A tyrosine on one of the target's helices was the most distinctive residue of this site, its aromatic ring and hydroxyl offering both a surface to lie against and a hydrogen-bonding partner. The target was a Heimdallarchaeum protein containing a type IV restriction endonuclease Mrr domain, possibly represented here by just one domain. The binder was a 79-residue helical minibinder.

Target sequence: MRPMEAKQVLRDQFNERKLNISENVRIRMGRKDYRVDFYLKDYKIGIITLDWNRTIPVSKILQLERVKQALKLKKLILVCNSISENAKEFLTYRNQINIQVVHSSEIEKLERKIDDFVS

Starting binder: NSEEELEKARRQLLEIAEKGMIAAVKVIEKTKDPEDALRAFRLMEAIYERYKNDEDFEAEAFKELMKEMKKKLIEVINQ

Computed backbone of the complex, before any changes:
Amino acid sequence: MRPMEAKQVLRDQFNERKLNISENVRIRMGRKDYRVDFYLKDYKIGIITLDWNRTIPVSKILQLERVKQALKLKKLILVCNSISENAKEFLTYRNQINIQVVHSSEIEKLERKIDDFVS
Amino acid sequence: NSEEELEKARRQLLEIAEKGMIAAVKVIEKTKDPEDALRAFRLMEAIYERYKNDEDFEAEAFKELMKEMKKKLIEVINQ
Repeated sequence: MRPMEAKQVLRDQFNERKLNISENVRIRMGRKDYRVDFYLKDYKIGIITLDWNRTIPVSKILQLERVKQALKLKKLILVCNSISENAKEFLTYRNQINIQVVHSSEIEKLERKIDDFVS
Repeated sequence: NSEEELEKARRQLLEIAEKGMIAAVKVIEKTKDPEDALRAFRLMEAIYERYKNDEDFEAEAFKELMKEMKKKLIEVINQ
């Protein structure tokens, strides 16, 4: 399942649960605009889907950390195909960042984790 | 195709550079030795200067990381 297909699955699930969500939340940091695909306002959870064919590099994780801080999120969920080994190492080392990577092929696991957070 | 091979090599070098950045962060945050922290921060500076104009090197993100590491370096020096 591609990240864009996973995004549609998530949208349907959030609507079924009648969660208070905002879609396509934009934030400007410097001269760049960033988009958080889903924002679960009551829980301070942001979800970003990246449909990259390449592995996500550590520098992108650093950008997402800054997005998480700017929106004052408790948790940021990155839905993607894969992240680089450097990115995995960094997230393990900096486990307090609270950025969770979910592979788009494992979207059912994300549904269960979101249920845990909202219940 | 040699153009595709050059692009692959460039991306591998970027990955090595990013690994160097992470290794330097770990040194700065864990060491009690100011000289080790300074050498690690100088490595971050060298990597940044070498790749800052590369479109795939997220220069602004690494610049912010280096600002954070500079604060930690100063803490190590002042202890």

Every structure and effect described here was computed, and none was measured. Each round mutated the best design so far and was compared with it; mutations always refer to the binder.

## Round 1: R42E

R42, in the binder's second helix, had no steady contact with the target. Reversing its charge was predicted to impair binding, and no reliable pose emerged. The contacts did not explain why.

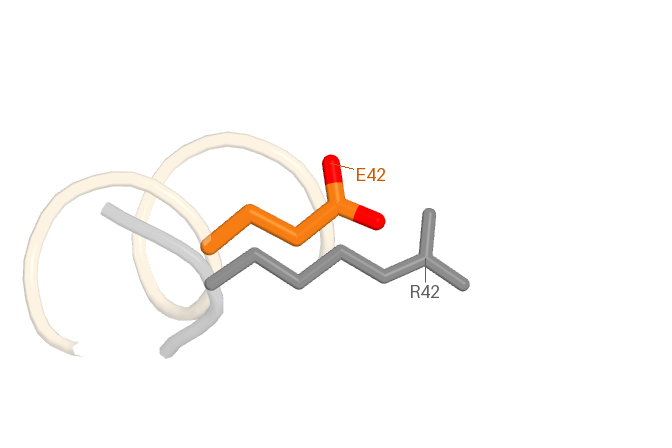
R42E, with no target residue near enough to draw; close-ups show old side chains gray, new ones orange and target residues blue. Here and below, any dashes link polar atoms that lie close in one sampled model; only those that persist from model to model count as bonds in the text.

## Round 2: K19N

K19, in the first helix, only grazed target N86. With asparagine there, predicted binding was much weaker. The variant could not be placed with confidence, and so marginal a contact hardly accounted for the loss.

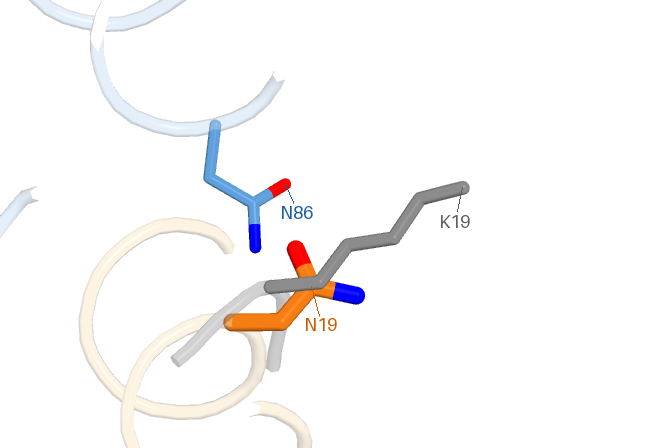
K19N beside target N86.

## Round 3: I22V

I22, also in the first helix, rested against target V58, N86, E89 and F90. Valine was predicted to improve binding greatly and was carried forward. It kept these contacts except N86, while binder E18 gained hydrogen bonds to the backbone of target V58 and S59, and binder M21 reached V58. Removing one carbon probably let the helix settle more snugly.

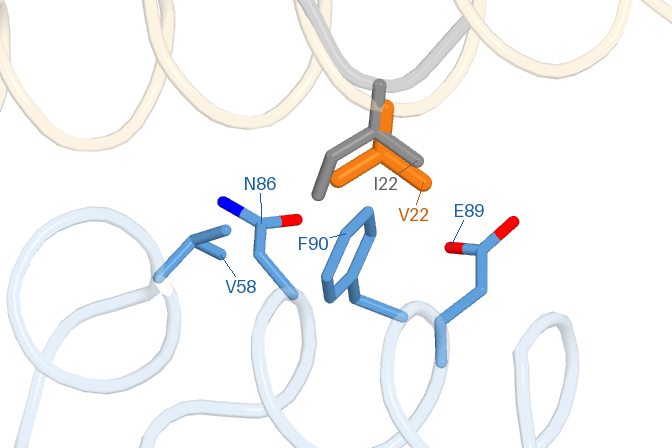
I22V among target V58, N86, E89 and F90.

## Round 4: R11Y, E18K, E29R, E58N

In the first helix, R11 lay against the like-charged target R54, E18 hydrogen-bonded to target V58 and S59, and E29 to target Y93. The binder's loop residue E58 formed salt bridges with target K32 and K60. Predicted affinity decreased sharply. The binder adopted a different pose in which none of the new residues made steady contact. Losing three acids may have mattered, but no single mutation could be blamed.

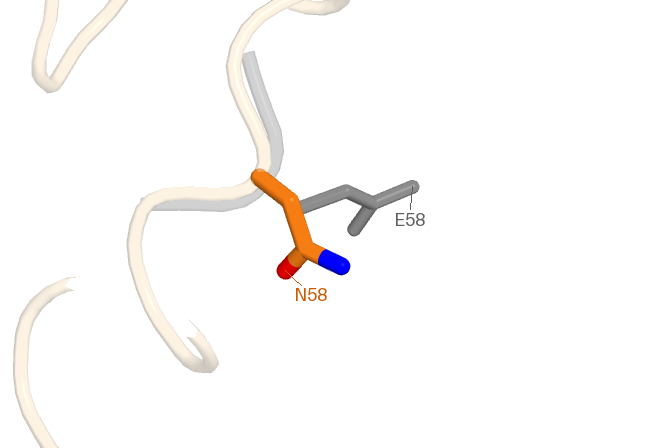
E58N, with the old binder overlaid on the new pose and no target residue near enough to draw.

## Round 5: E60D

E60, in the third helix, formed a salt bridge with target R66. The mutation was predicted to destabilize the complex substantially. Aspartate barely reached R66, and binder M21, K26 and F57 lost packing contacts. The charge was the same, so the shorter side chain was the likely cause.

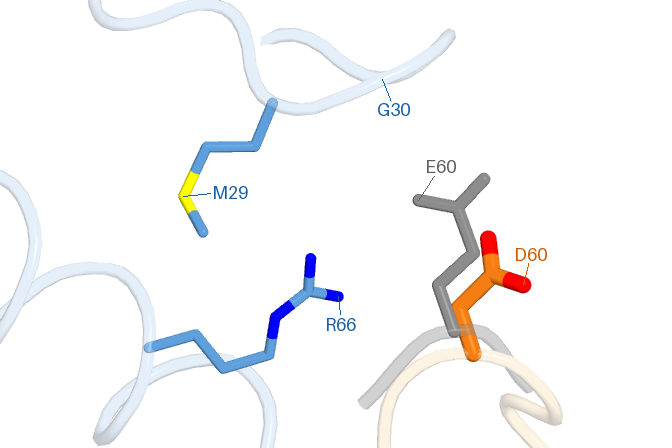
E60D near target M29, G30 and R66.

## Round 6: K19Q

Binder K19, at the fringe of target N86, became glutamine. This variant was predicted to bind far worse. Q19 did lie against N86, but contacts elsewhere disappeared, including the salt bridge from binder D56 to target R54. Both neutral amides had fared badly, suggesting that lysine's charge or length mattered indirectly.

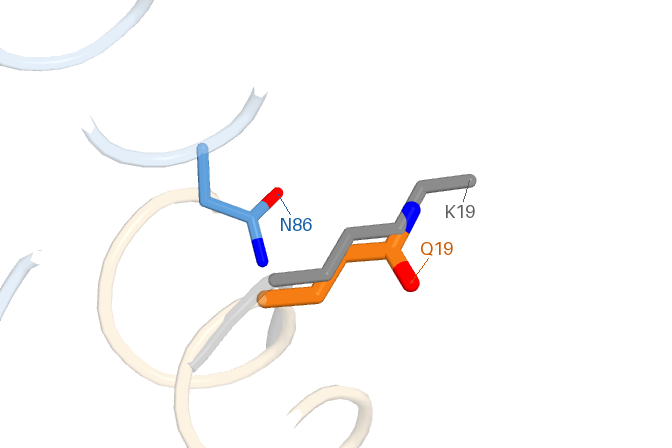
K19Q beside target N86.

## Round 7: K30R

K30, in the first helix, leaned on target Y93. Arginine left predicted binding about the same and was not kept. It too lay against the tyrosine, presumably because either long, basic side chain could cover the ring.

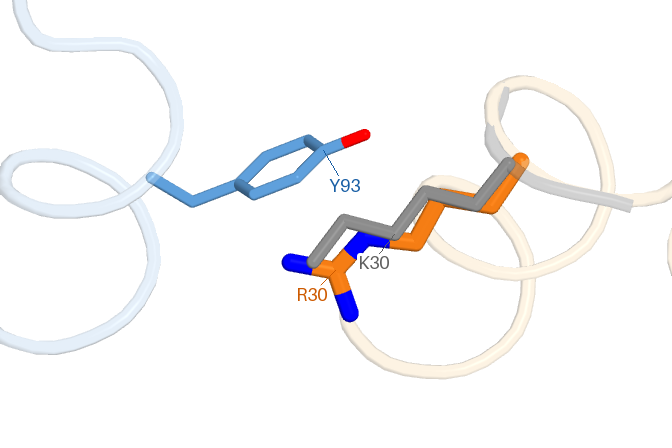
K30R beside target Y93.

## Round 8: E64I

E64, in the third helix, lay against target R66. Predicted binding was far weaker with isoleucine. I64 still touched R66, but binder A61 no longer did, and binder E58 lost its salt bridge to target K60. A branched, nonpolar group probably suited the arginine less well than an acid.

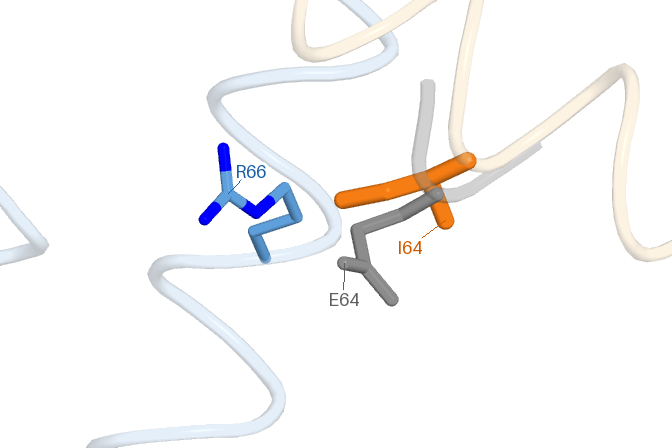
E64I beside target R66.

## Round 9: K26W

K26, in the first helix, touched target E89 and Y93 and formed a salt bridge with E89. Tryptophan was predicted to impair binding severely. No dependable pose was found; the bulky ring could not replace the charge pair and may not have fitted.

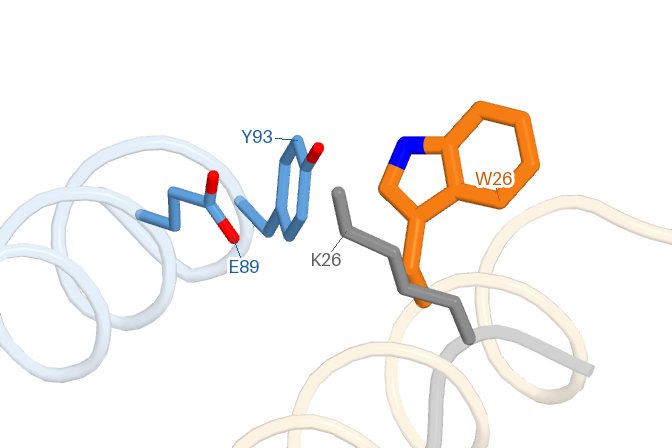
K26W near target E89 and Y93.

## Round 10: K26Y, E29L, A61D, L65M

Binder K26 paired with target E89, and binder E29 bonded to target Y93. In the third helix, A61 nestled against target L62, Q63 and R66, and L65 against L62. Together the mutations greatly decreased predicted affinity, leaving the pose uncertain. Lost polar contacts and a new charge beside a leucine were both plausible causes.

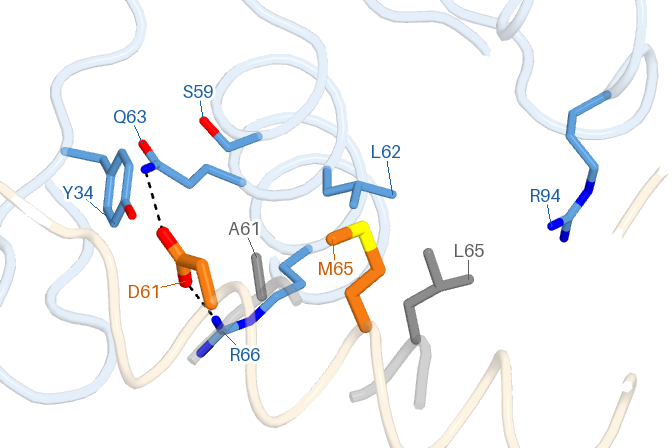
A61D and L65M near target Y34, S59, L62, Q63, R66 and R94.

## Round 11: R11A, E18M, F57Y, L65V

Binder R11 touched target R54, and E18 bonded to the target backbone at V58 and S59. The binder's loop residue F57 rested on target S59, and its L65 on target L62. The combination was predicted to bind much worse and gave no trustworthy pose. Methionine could not reproduce E18's hydrogen bonds, though its share of the loss was unknown.

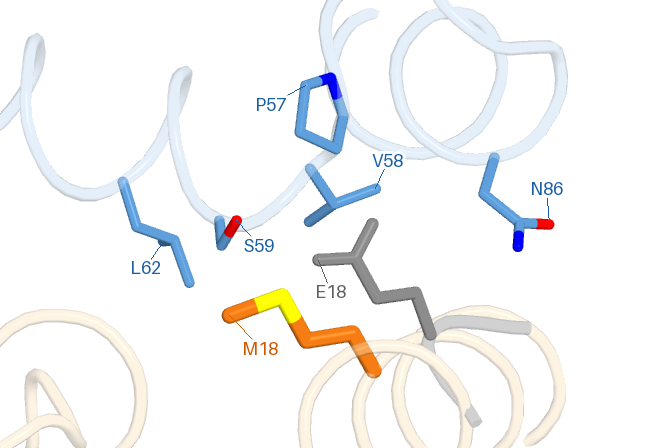
E18M near target P57, V58, S59, L62 and N86.

## Round 12: L65F

Binder L65 contacted only target L62. Phenylalanine was predicted to stabilize the complex, and this became the best design so far. The ring retained L62 and extended to target F90 and R94, apparently filling space that leucine had left open. The gain came although binder E60 and A61 lost contacts with target R66.

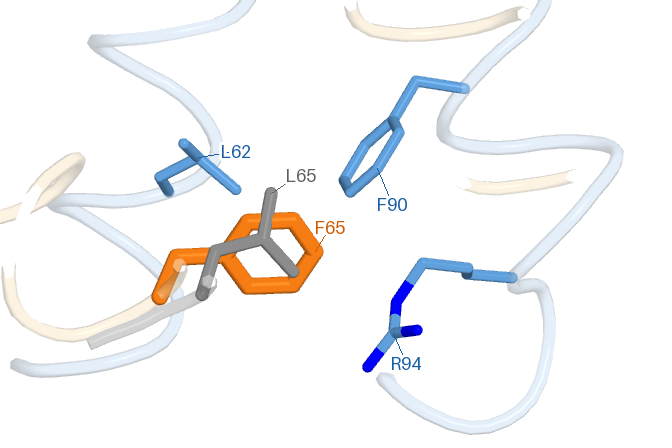
L65F among target L62, F90 and R94.

## Round 13: E29D

Binder E29 touched and hydrogen-bonded to target Y93, and now formed a salt bridge with target R94. Predicted affinity hardly moved with aspartate, so glutamate stayed. D29 preserved the Y93 contacts without the salt bridge, suggesting that this bridge was dispensable.

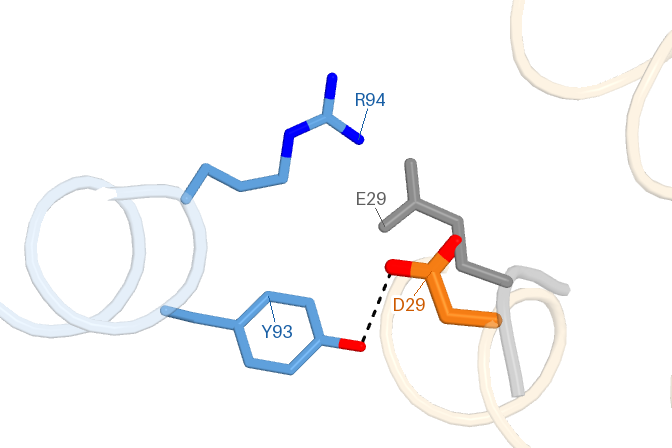
E29D near target Y93 and R94.

## Round 14: E18Y, K30H, E60M, M69Q

Binder E18 lay on target P57 and V58 and bonded to the nearby backbone, while K30 leaned on target Y93. In the third helix, E60 and M69 just brushed target R66 and R94, respectively. The set was predicted to destabilize the complex greatly. No convincing pose remained. E18 was again a suspect, but had never been changed alone.

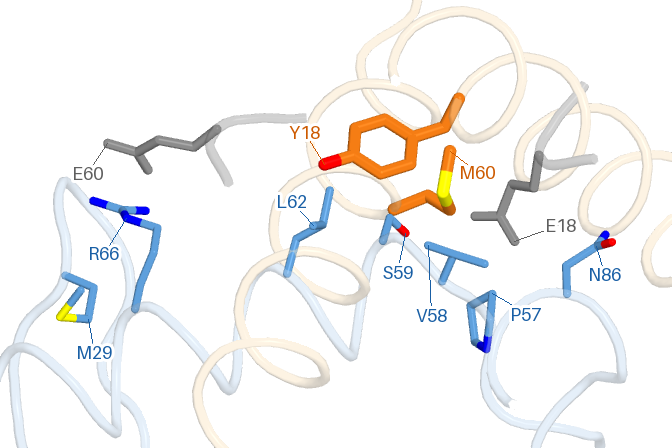
E18Y and E60M, overlaid on the earlier design's pose, near target M29, P57, V58, S59, L62, R66 and N86.

## Round 15: K30E

Binder K30, lying against target Y93, had its charge reversed. Predicted binding was essentially unchanged, and the mutation was set aside. E30 added a hydrogen bond to Y93, but binder E29 stopped packing on the ring and binder E58 lost its bridge to target K32, perhaps offsetting the gain.

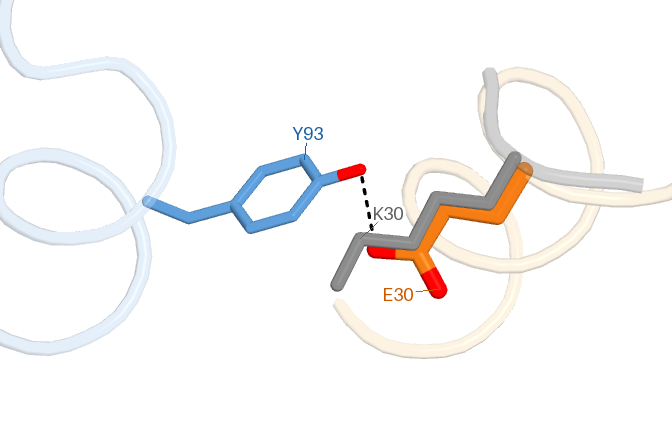
K30E beside target Y93.

## Round 16: E58L

Binder E58 bridged to target K32 and K60, touched S59 and Q63, and made a backbone hydrogen bond with S59. With leucine, the design was predicted to bind far worse. The backbone bond survived, but both salt bridges and the Q63 contact vanished. The neighboring lysines most likely needed a negative partner.

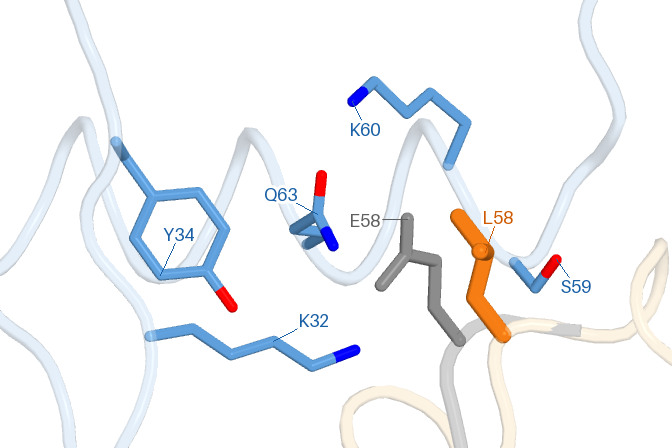
L58 from the E58L mutation near target K32, Y34, S59, K60 and Q63.

## Round 17: E15D, E29D, K30E, K72S

E15, in the first helix, made a backbone hydrogen bond with target N86. Binder E29 and K30 met target Y93, with E29 also bridging to R94, and K72, in the third helix, sat near that like-charged arginine. Predicted affinity increased, and all four mutations were carried forward.

D15 added a hydrogen bond to N86, both D29 and E30 bonded to Y93, and D29 kept the R94 bridge. S72 made no steady contact but removed a likely repulsion. E29D and K30E had each changed little alone, so the gain may have come from the other two mutations or from the combination.

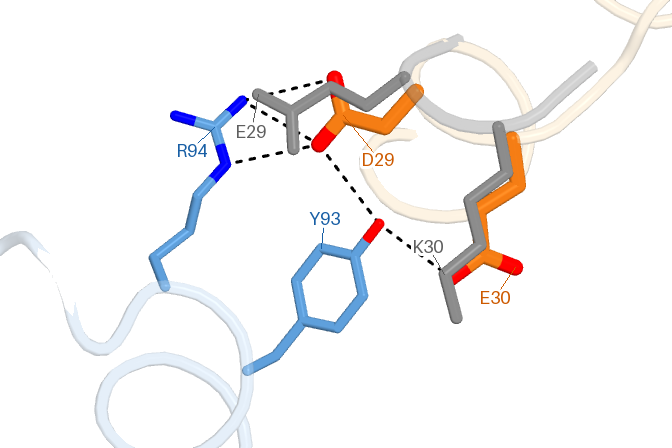
E29D and K30E near target Y93 and R94.

## Round 18: D29K

Binder D29 bonded to target Y93 and paired with R94. Lysine made predicted binding weaker. K29 still touched Y93 but lost both polar interactions, and the bridge from binder K26 to target E89 also broke. A positive charge was probably unwelcome so near R94.

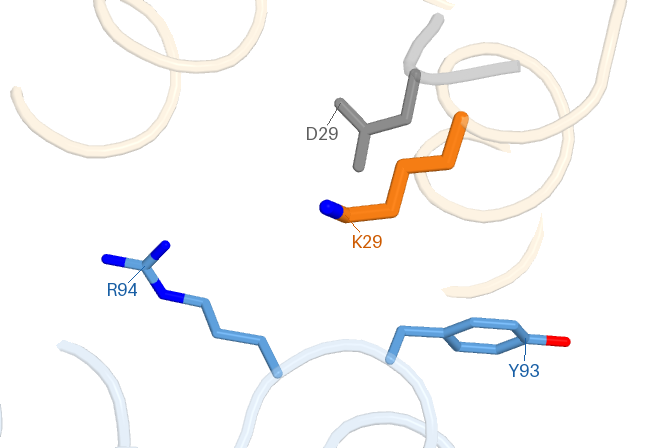
D29K near target Y93 and R94.

## Round 19: V22Q

Binder V22 rested on target E89 and F90. Glutamine was predicted to impair binding considerably. It bonded to the target backbone at N86 and F90, yet binder K26 lost its contacts with target E89, and binder E18 a hydrogen bond to target S59. As with isoleucine, a larger side chain seemed to disturb the helix's fit, and polarity may have added to the cost.

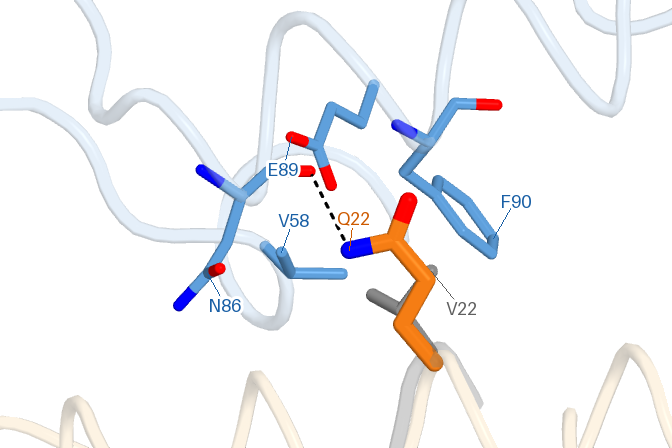
V22Q among target V58, N86, E89 and F90.

## What this target wants

The best design overall came from round 17 and carried E15D, I22V, E29D, K30E, L65F and K72S. It had a confidently modelled interface and was predicted to bind far better than the start.

Final binder: NSEEELEKARRQLLDIAEKGMVAAVKVIDETKDPEDALRAFRLMEAIYERYKNDEDFEAEAFKEFMKEMKKSLIEVINQ

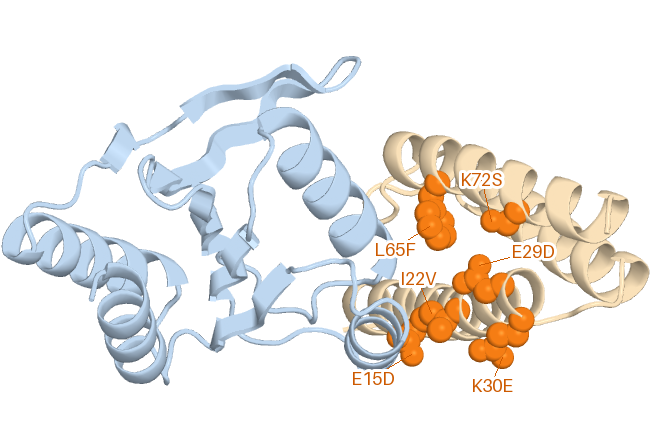
The final complex, with the target pale blue, the binder pale orange and side chains that differ from the start as orange spheres.

The predictions favored a closely fitted nonpolar center: a small valine at binder position 22 against target F90, and an aromatic ring at 65 spanning target L62, F90 and R94. Around it they favored complementary charges, with binder K26 facing target E89, E58 facing K32 and K60, glutamates at 60 and 64 near R66, and either acid at 29 beside Y93 and R94. Binder position 30 accepted either charge. Binder E18's bonds to the target backbone, D15's bonds to N86 and an uncharged residue at 72 also looked useful, though none was tested alone.

The predictions argued against a larger or polar side chain at binder position 22, tryptophan at 26, lysine at 29, aspartate at 60, and nonpolar replacements at 58 or 64. They also favored keeping binder K19 and R42, even though these made little or no contact with the target.